# Side-chain replacements in a minibinder against an Acinetobacter BLUF domain-containing protein

The target is a BLUF domain-containing protein from Acinetobacter.

Target sequence: MLQLCYASERIESEQELLQDLSDILSVARKFNKAHQINGVLYYSHGKFFQCLEGEAEVVENLFQSICRDPRHHQVLRFQDATVERPHFSEWSMKYVHKHSEISSLFSRFGLGQFEPHALQQEQLSGFLELLYRLDENQANLASPQGYKQRGYIPYF

Starting binder sequence: QSIEEIFEGSEDEEAQEVIDHFYIILDQAGSRAPEVRRELLRIMYEAARTGDYEKAMEKMKKIYREVMAQ

Co-folded model of the target and the binder:
């Protein structure tokens, strides 16, 4: 299956960020379930990053629609990968919320904040692994035991 | 308590929208995240009890605007 990653910049409009993200997630969950796509979405500092995993023709067609979406611009597609299994769980769209680990990673890249357009191809792999781990941990943060097995749980 | 467990694994789209609001608003809260989280949870538990997801999202949007004004 195809793994397609892109970065983009949000276009501000009369609609607030909260409503834009909520609308995007609602539509994406329905579409991805119906077309067997796994996706993750991250937003920070006016910029989006998304990874989509699914059948190549379906993901390519979806990406063309994404490019036409008026809620963002400056769409930069990274080099595609082929994966045997989806990295992100379940046919859906996952919202990855902010973590200090993401800003720490970008700082180690020499960027200082979230700048996905500046990612080198070799840095992309490290960022994807972090997003995958954070997605798993996000599901586990609601559990009193998880990540946390012996450590501090930030929201408790 | 799992955020998803508040709605007992509901596949209701409005319940999912409330969950989305929760996480998006928390991302904007910065150092206020613990306090904002408690307020949002209170709203979510009320929504689960009453089934009034639209009212919950209205209340959450008020919190969002307060967070964004800081």
């Amino acid at each position: 299956m195809l793994q397609l990653c892109y970065a983009s910049e949000r276009i501000e409009s009369e609609q607030e960020l909260l409503q834009d993200l909520s609308d995007i997630l609602s539509v994406a969950r329905k579409f991805n379930k119906a077309h067997q796509i796994n996706g993750v979405l991250y937003y920070s500092h006016g910029k989006f990053f998304q990874c989509l995993e699914g059948e190549a023709e379906v993901v390519e067609n979806l990406f063309q629609s994404i490019c036409r979406d008026p809620r963002h611009h400056q769409v930069l597609r990274f080099q595609d990968a082929t994966v045997e299994r989806p990295h992100f769980s379940e046919w859906s769209m996952k919202y990855v919320h902010k973590h200090s680990e993401i800003s720490s990673l970008f700082s180690r890249f020499g960027l200082g904040q979230f700048e996905p357009h500046a990612l080198q191809q070799e840095q992309l792999s490290g960022f994807l692994e972090l997003l995958y781990r954070l997605d798993e941990n996000q599901a586990n943060l609601a559990s009193p035991q998880g990540y946390k097995q012996r450590g501090y749980i930030p929201y408790f | 308590q799992s955020i998803e467990e508040i709605f007992e694994g509901s596949e209701d789209e409005e319940a999912q929208e409330v969950i989305d609001h929760f996480y998006i608003i928390l991302d904007q809260a910065g150092s206020r995240a613990p306090e904002v989280r408690r307020e949002l949870l209170r709203i979510m538990y009320e929504a689960a009890r009453t089934g009034d997801y639209e009212k919950a999202m209205e209340k959450m949007k008020k919190i969002y605007r307060e967070v964004m004004a800081q």

Every structure and every change in binding described here is a computed prediction, not a measurement.

## p.Tyr23Thr + p.Asp27Glu

According to the structural model, p.Tyr23Thr + p.Asp27Glu greatly decreases binding to the target. On binder helix 2, Tyr23 lies against target Tyr95 and His97, which the small threonine no longer holds. Binder Asp27 hydrogen-bonds to target Tyr95 and the Lys98 backbone, whereas glutamate merely rests against Tyr95. Its extra methylene may misplace the carboxylate, although either replacement could cause the loss. The starting design remains the parent, the best design so far, from which the next mutant is made.

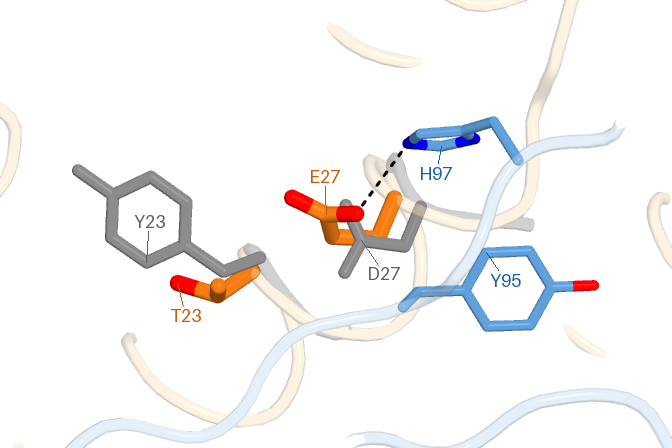
Close-up of p.Tyr23Thr + p.Asp27Glu with the old binder laid onto the new pose, showing old side chains in gray, new ones in orange and target Tyr95 and His97 in blue. Throughout, dashed lines are the polar contacts of just the one model drawn; a bond that most other predictions lack is treated as absent in the text.

## p.Met44Leu

The sequence containing p.Met44Leu is predicted to bind about as tightly as the parent. Neither hydrophobic side chain makes a lasting target contact from this position on binder helix 3, which fits the neutral result even though the pose shifts. Met44 stays.

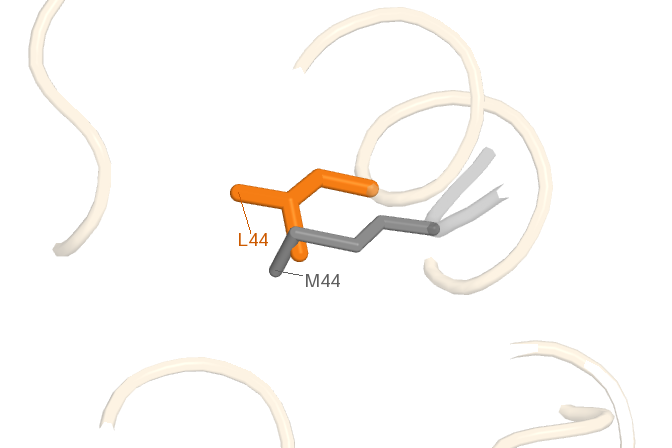
Close-up of p.Met44Leu, with no target residue near enough to draw.

## p.Tyr23Arg + p.Ala48Leu

When p.Tyr23Arg + p.Ala48Leu is introduced, the modelled complex is about as tight as before. Binder Arg23 gives up target His97 but still leans on Tyr95, so its long side chain may partly substitute for the aromatic ring. Binder position 48, on helix 3, has no stable target contact in either form. The parent is unchanged.

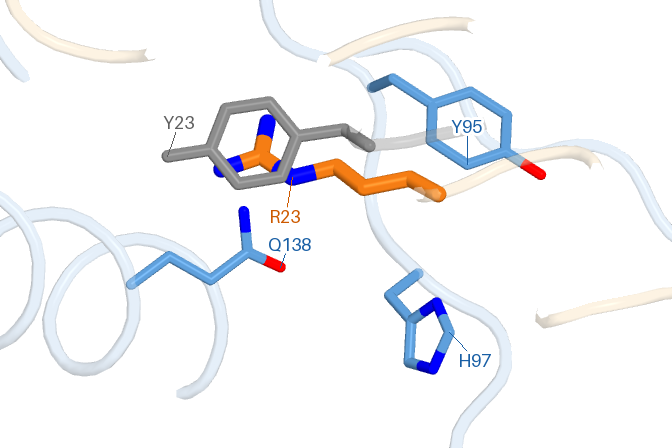
Close-up of p.Tyr23Arg with target Tyr95, His97 and Gln138.

## p.Lys61Arg

The predicted consequence of p.Lys61Arg is strengthened binding. On binder helix 4, Lys61 hydrogen-bonds to target Gln19, while arginine keeps the positive charge but only grazes target Leu18 and Gln19 in a shifted pose. These contacts do not explain the gain. The mutant becomes the parent.

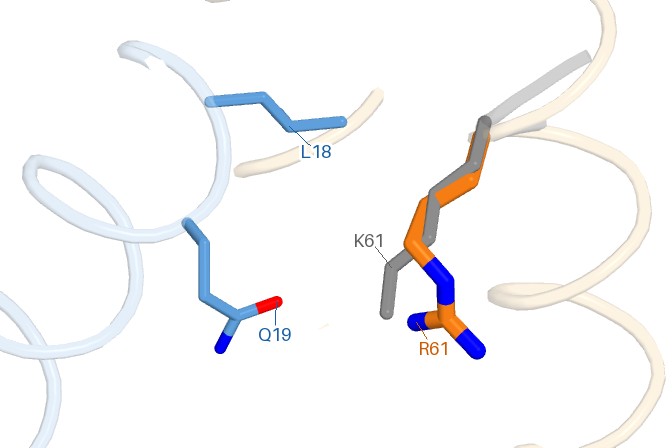
Close-up of p.Lys61Arg with target Leu18 and Gln19.

## p.Arg38Glu

With p.Arg38Glu in place, computed binding is about the same as for the parent. The charge on this helix 3 position reverses and the binder's pose moves, but neither residue steadily engages the target, which is probably why the reversal is tolerated. It is not carried forward.

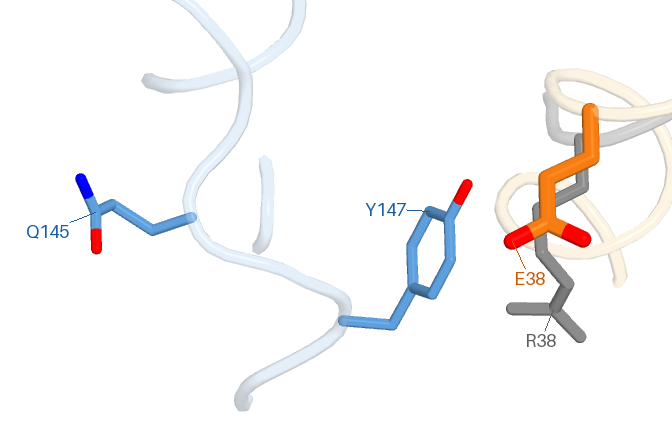
Close-up of p.Arg38Glu with target Gln145 and Tyr147.

## p.His21Asn + p.Pro34Met

For the p.His21Asn + p.Pro34Met mutant, the interface is predicted to bind worse. On binder helix 2, Asn21 keeps the histidine's contact with target Leu18 and adds a hydrogen bond to target Ser22. Binder position 34, on helix 3, has no lasting contact before or after. The contacts leave the loss unexplained, though asparagine's low helix propensity or removal of the rigid proline could contribute. Both replacements are dropped.

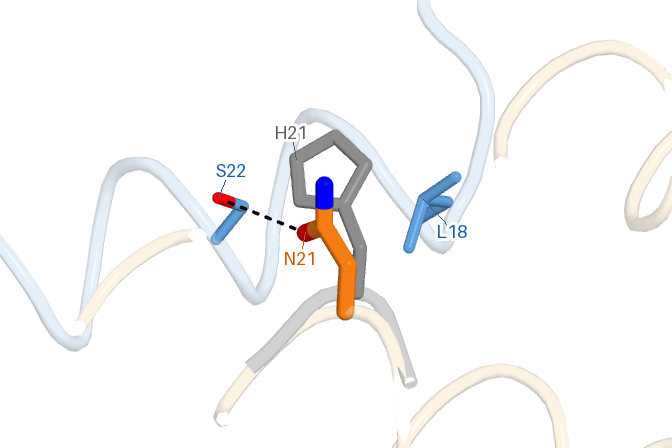
Close-up of p.His21Asn with target Leu18 and Ser22.

## p.Asp27Lys

According to the model, p.Asp27Lys sharply decreases binding. Binder Asp27 nestles against target His97 and Lys98 and hydrogen-bonds to Tyr95 and the Lys98 backbone. With lysine, the binder cannot be placed reliably. A long, positive hydrogen-bond donor is presumably a poor match for a site that suits a short, negative acceptor. The parent keeps Asp27.

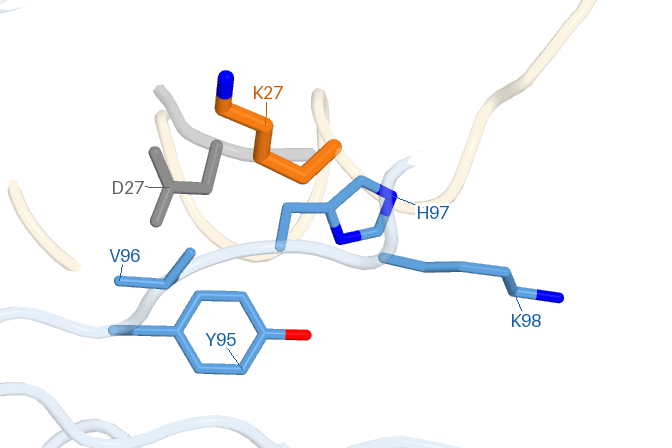
Close-up of p.Asp27Lys with target Tyr95, Val96, His97 and Lys98.

## p.Ile24Tyr + p.Arg37Met

The sequence containing p.Ile24Tyr + p.Arg37Met is expected to bind far more loosely. Ile24, on binder helix 2, sits in a hydrophobic patch formed by target Leu18, Leu21 and Tyr95, while Arg37, on binder helix 3, touches target Tyr155. The mutant's position on the target is uncertain. Tyrosine may be too bulky for the patch, but its effect cannot be separated from the loss of arginine. Neither replacement is kept.

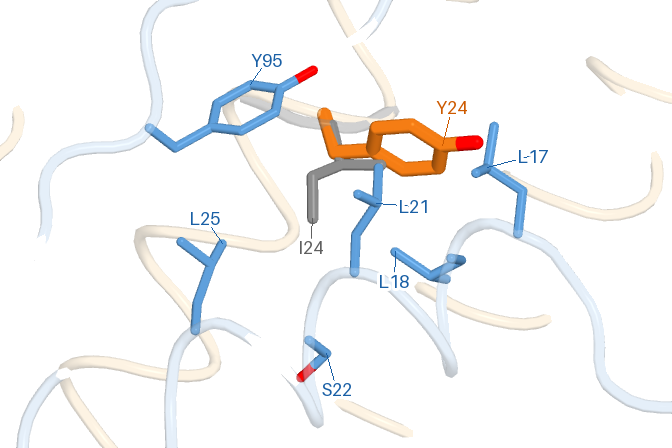
Close-up of p.Ile24Tyr, with the mutant laid onto the earlier design's pose beside target Leu17, Leu18, Leu21, Ser22, Leu25 and Tyr95.

## p.Gly9Arg + p.Met57Lys

When p.Gly9Arg + p.Met57Lys is introduced, the predicted complex is tighter. Binder positions 9 (helix 1) and 57 (helix 4) have no persistent target contact before or after. The pose shifts, however, and the backbone of binder Asp27 gains a hydrogen bond to target Lys98. The benefit therefore seems indirect, perhaps because replacing flexible glycine steadies the helix, though neither replacement can be credited alone. Both enter the parent.

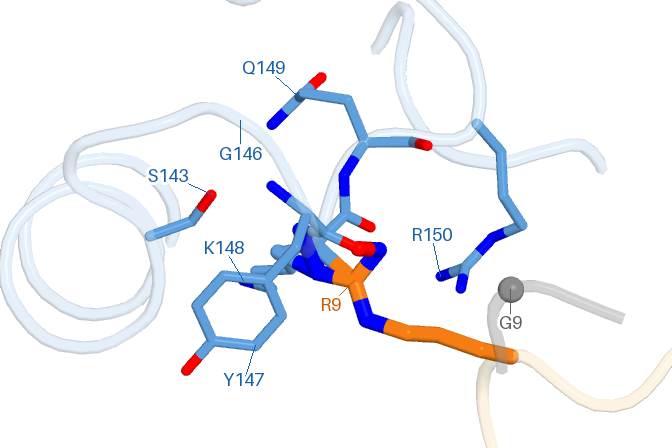
Close-up of p.Gly9Arg with target Ser143, Gly146, Tyr147, Lys148, Gln149 and Arg150.

## p.Ile24Val + p.Asp27Ile

The computed consequence of p.Ile24Val + p.Asp27Ile is greatly weakened binding. The shorter binder Val24 still reaches target Leu18 and Leu21 but not Tyr95. Binder Ile27 touches that tyrosine, yet loses the aspartate's hydrogen bonds and its contacts with target His97 and Lys98.

In the altered pose, binder Asp20 meets target Ser22 and Ser26, but binder Glu13 and Tyr23 no longer lie against target Lys30 and Tyr95, respectively. Binder Glu17 loses its hydrogen bond to target Ser26 and approaches the like-charged target Asp23. A looser hold around Tyr95 appears to disturb much of helix 2. The parent stands.

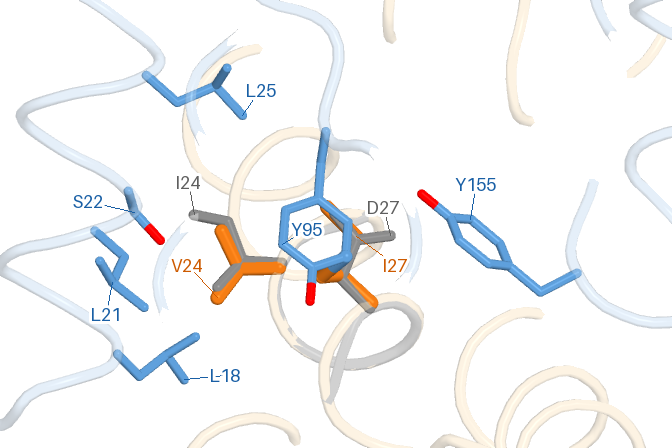
Close-up of p.Ile24Val + p.Asp27Ile, with the old binder laid onto the new pose beside target Leu18, Leu21, Ser22, Leu25, Tyr95 and Tyr155.

## p.Glu17Ser + p.Arg65Lys

With p.Glu17Ser + p.Arg65Lys in place, predicted binding is weaker than for the parent. On binder helix 2, Glu17 hydrogen-bonds to target Ser26, whereas serine only brushes target Ser22. On binder helix 4, Arg65 forms a salt bridge with target Glu16, which lysine scarcely reaches despite having the same charge. Side-chain reach may matter at either site. The mutant is set aside.

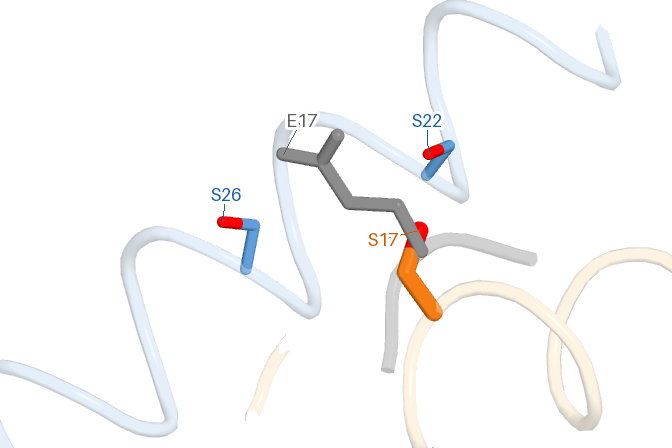
Close-up of p.Glu17Ser with target Ser22 and Ser26.

## p.Arg9Leu + p.Gln16Asp

For the p.Arg9Leu + p.Gln16Asp mutant, the modelled interface binds worse. On binder helix 2, Asp16 turns the glutamine's glancing contact with target Arg29 into a salt bridge, while binder position 9 lacks a stable partner as either arginine or leucine. The contacts do not account for the decline, which might reflect the shifted pose or aspartate's poor fit within helices. The parent is retained.

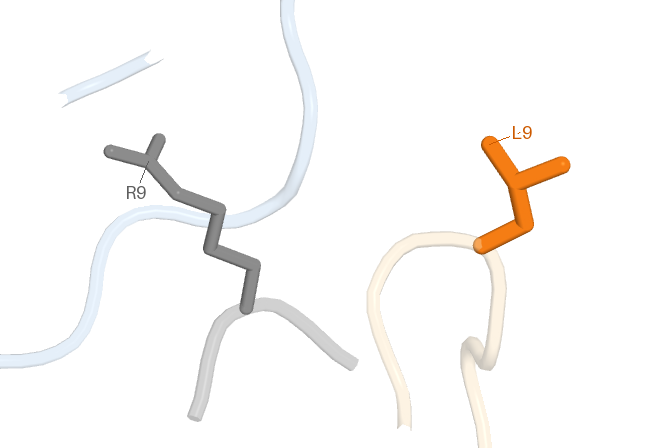
Close-up of p.Arg9Leu, with the old binder laid onto the new pose and no target residue near enough to draw.

## p.Ile19Ala + p.Ser31Pro

According to the structural model, p.Ile19Ala + p.Ser31Pro increases binding. Binder positions 19 (helix 2) and 31 (the following loop) make no sustained target contact in either design. The pose adjusts, though, so that binder Glu8 and Arg9 settle against target Trp91, and Glu8 forms a salt bridge with target Lys94. Alanine favors helices and proline stiffens loops, so either might help present helix 1 to the target. This mutant becomes the parent.

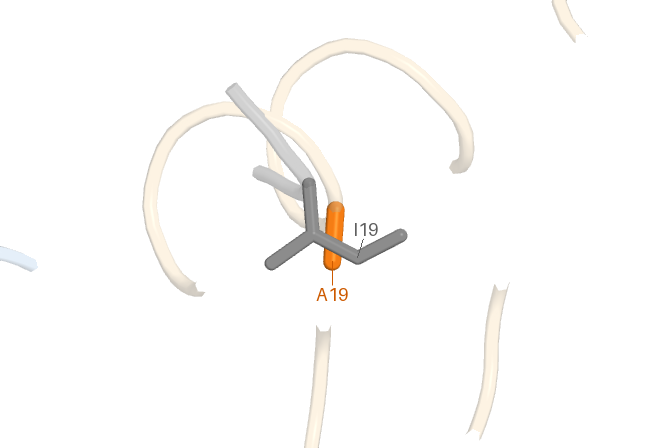
Close-up of p.Ile19Ala, with no target residue close enough to show.

## p.Arg9Asp + p.Glu17Ser

The sequence containing p.Arg9Asp + p.Glu17Ser is predicted to bind much more loosely. In the current parent, binder Arg9 forms a salt bridge with target Glu90 and lies against Trp91. Aspartate does neither and may be repelled by Glu90. Binder Ser17 again loses the hydrogen bond to target Ser26, only skimming Ser22 and Arg29. Binder Glu8 also lets go of target Trp91 and Lys94, and binder Asp27 loses its packing against target Tyr95, suggesting that the disruption spreads beyond the replaced sites. Neither replacement is kept.

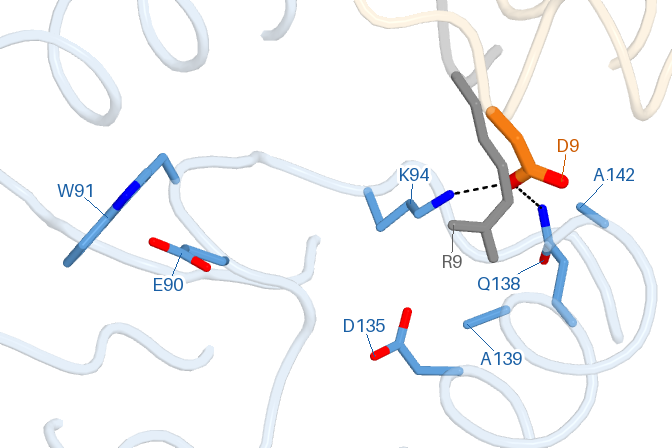
Close-up of p.Arg9Asp with target Glu90, Trp91, Lys94, Asp135, Gln138, Ala139 and Ala142.

## p.Gln16Glu + p.Glu17Asn

When p.Gln16Glu + p.Glu17Asn is introduced, the computed complex is weaker. Binder Glu16 stays against target Arg29 and adds a salt bridge, but binder Asn17 loses the hydrogen bond to target Ser26 and only grazes it and Ser22. As the pose moves, binder Glu8 and Arg9 leave target Trp91, and the Glu8 bridge to target Lys94 breaks. These losses plausibly outweigh the new ion pair. The parent is unchanged.

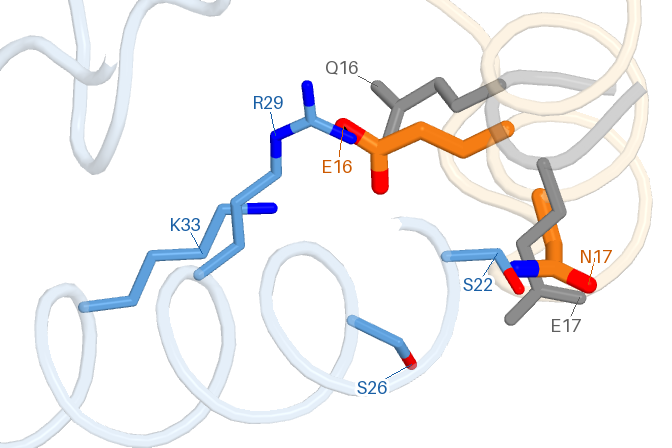
Close-up of p.Gln16Glu + p.Glu17Asn with target Ser22, Ser26, Arg29 and Lys33.

## p.Gln1Leu + p.Glu5Gln

The expected consequence of p.Gln1Leu + p.Glu5Gln is essentially preserved binding. At the binder's N-terminus, Leu1 rests on target Ala142, which glutamine hardly reaches. On binder helix 1, Glu5 hydrogen-bonds to target Gln138, and Gln5 bonds to that residue's backbone instead. Exchanging hydrogen bonds and adding a small terminal contact seem to matter little, and the replacements are not adopted.

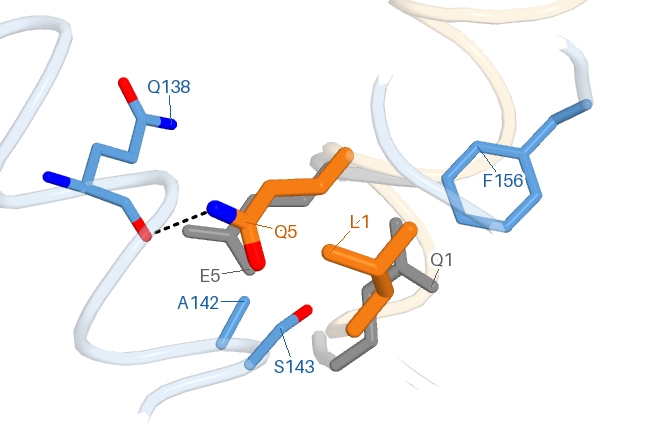
Close-up of p.Gln1Leu + p.Glu5Gln with target Gln138, Ala142, Ser143 and Phe156.

## p.Glu13Pro + p.Lys55Glu

With p.Glu13Pro + p.Lys55Glu in place, modelled binding is weaker than for the parent. Glu13, on binder helix 2, lies against target Lys30 in a salt bridge, and uncharged proline loses that contact. Binder position 55, on helix 4, has no steady partner on the target either way. The broken bridge is the likelier cause, although it is not tested alone. The parent stays.

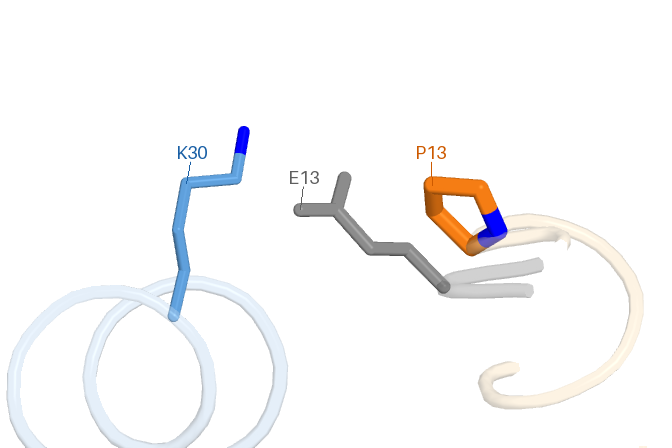
Close-up of p.Glu13Pro with target Lys30.

## The final design and what the target wants

The best design carries p.Gly9Arg + p.Ile19Ala + p.Ser31Pro + p.Met57Lys + p.Lys61Arg. It is predicted to bind far better than the starting design, with a confidently modelled interface.

Final binder sequence: QSIEEIFERSEDEEAQEVADHFYIILDQAGPRAPEVRRELLRIMYEAARTGDYEKAKEKMRKIYREVMAQ

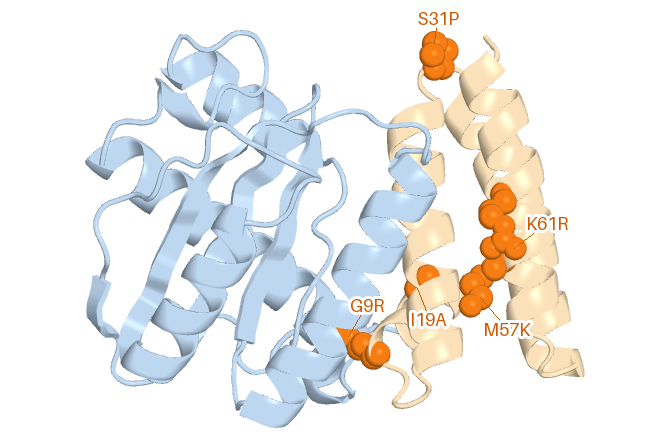
The whole final complex, with the target in pale blue, the binder in pale orange and side chains that differ from the start as orange spheres.

The predictions favor an interface built on binder helix 2. Position 27 suits a short acidic side chain that hydrogen-bonds to target Tyr95 and the Lys98 backbone. Every mutant lacking Asp27 fares far worse, although only lysine is tested alone. Binder position 24 suits isoleucine, which spans target Leu18, Leu21 and Tyr95, and position 23 appears to need a side chain large enough to reach Tyr95. Binder His21, Ile25 and Tyr64 complete the packing around target Leu18.

Around this core, the models favor complementary polar groups with enough reach. Binder Glu13, Glu17 and Asp20 meet target Lys30, Ser26 and Arg29, respectively, and binder Arg65 pairs with target Glu16. On helix 1, binder Glu8 and Arg9 rest on target Trp91 while pairing with target Lys94 and Glu90, and a polar residue at binder position 5 bonds to target Gln138.

The predictions argue against replacing binder Asp27 and, on the evidence of paired replacements, against resizing Ile24, shortening Glu17 or giving up Arg9 or Glu13. An added hydrogen bond or salt bridge does not ensure improvement. The predicted gains instead come from replacements with little direct contact when introduced, which shift the pose while leaving the core side chains in place.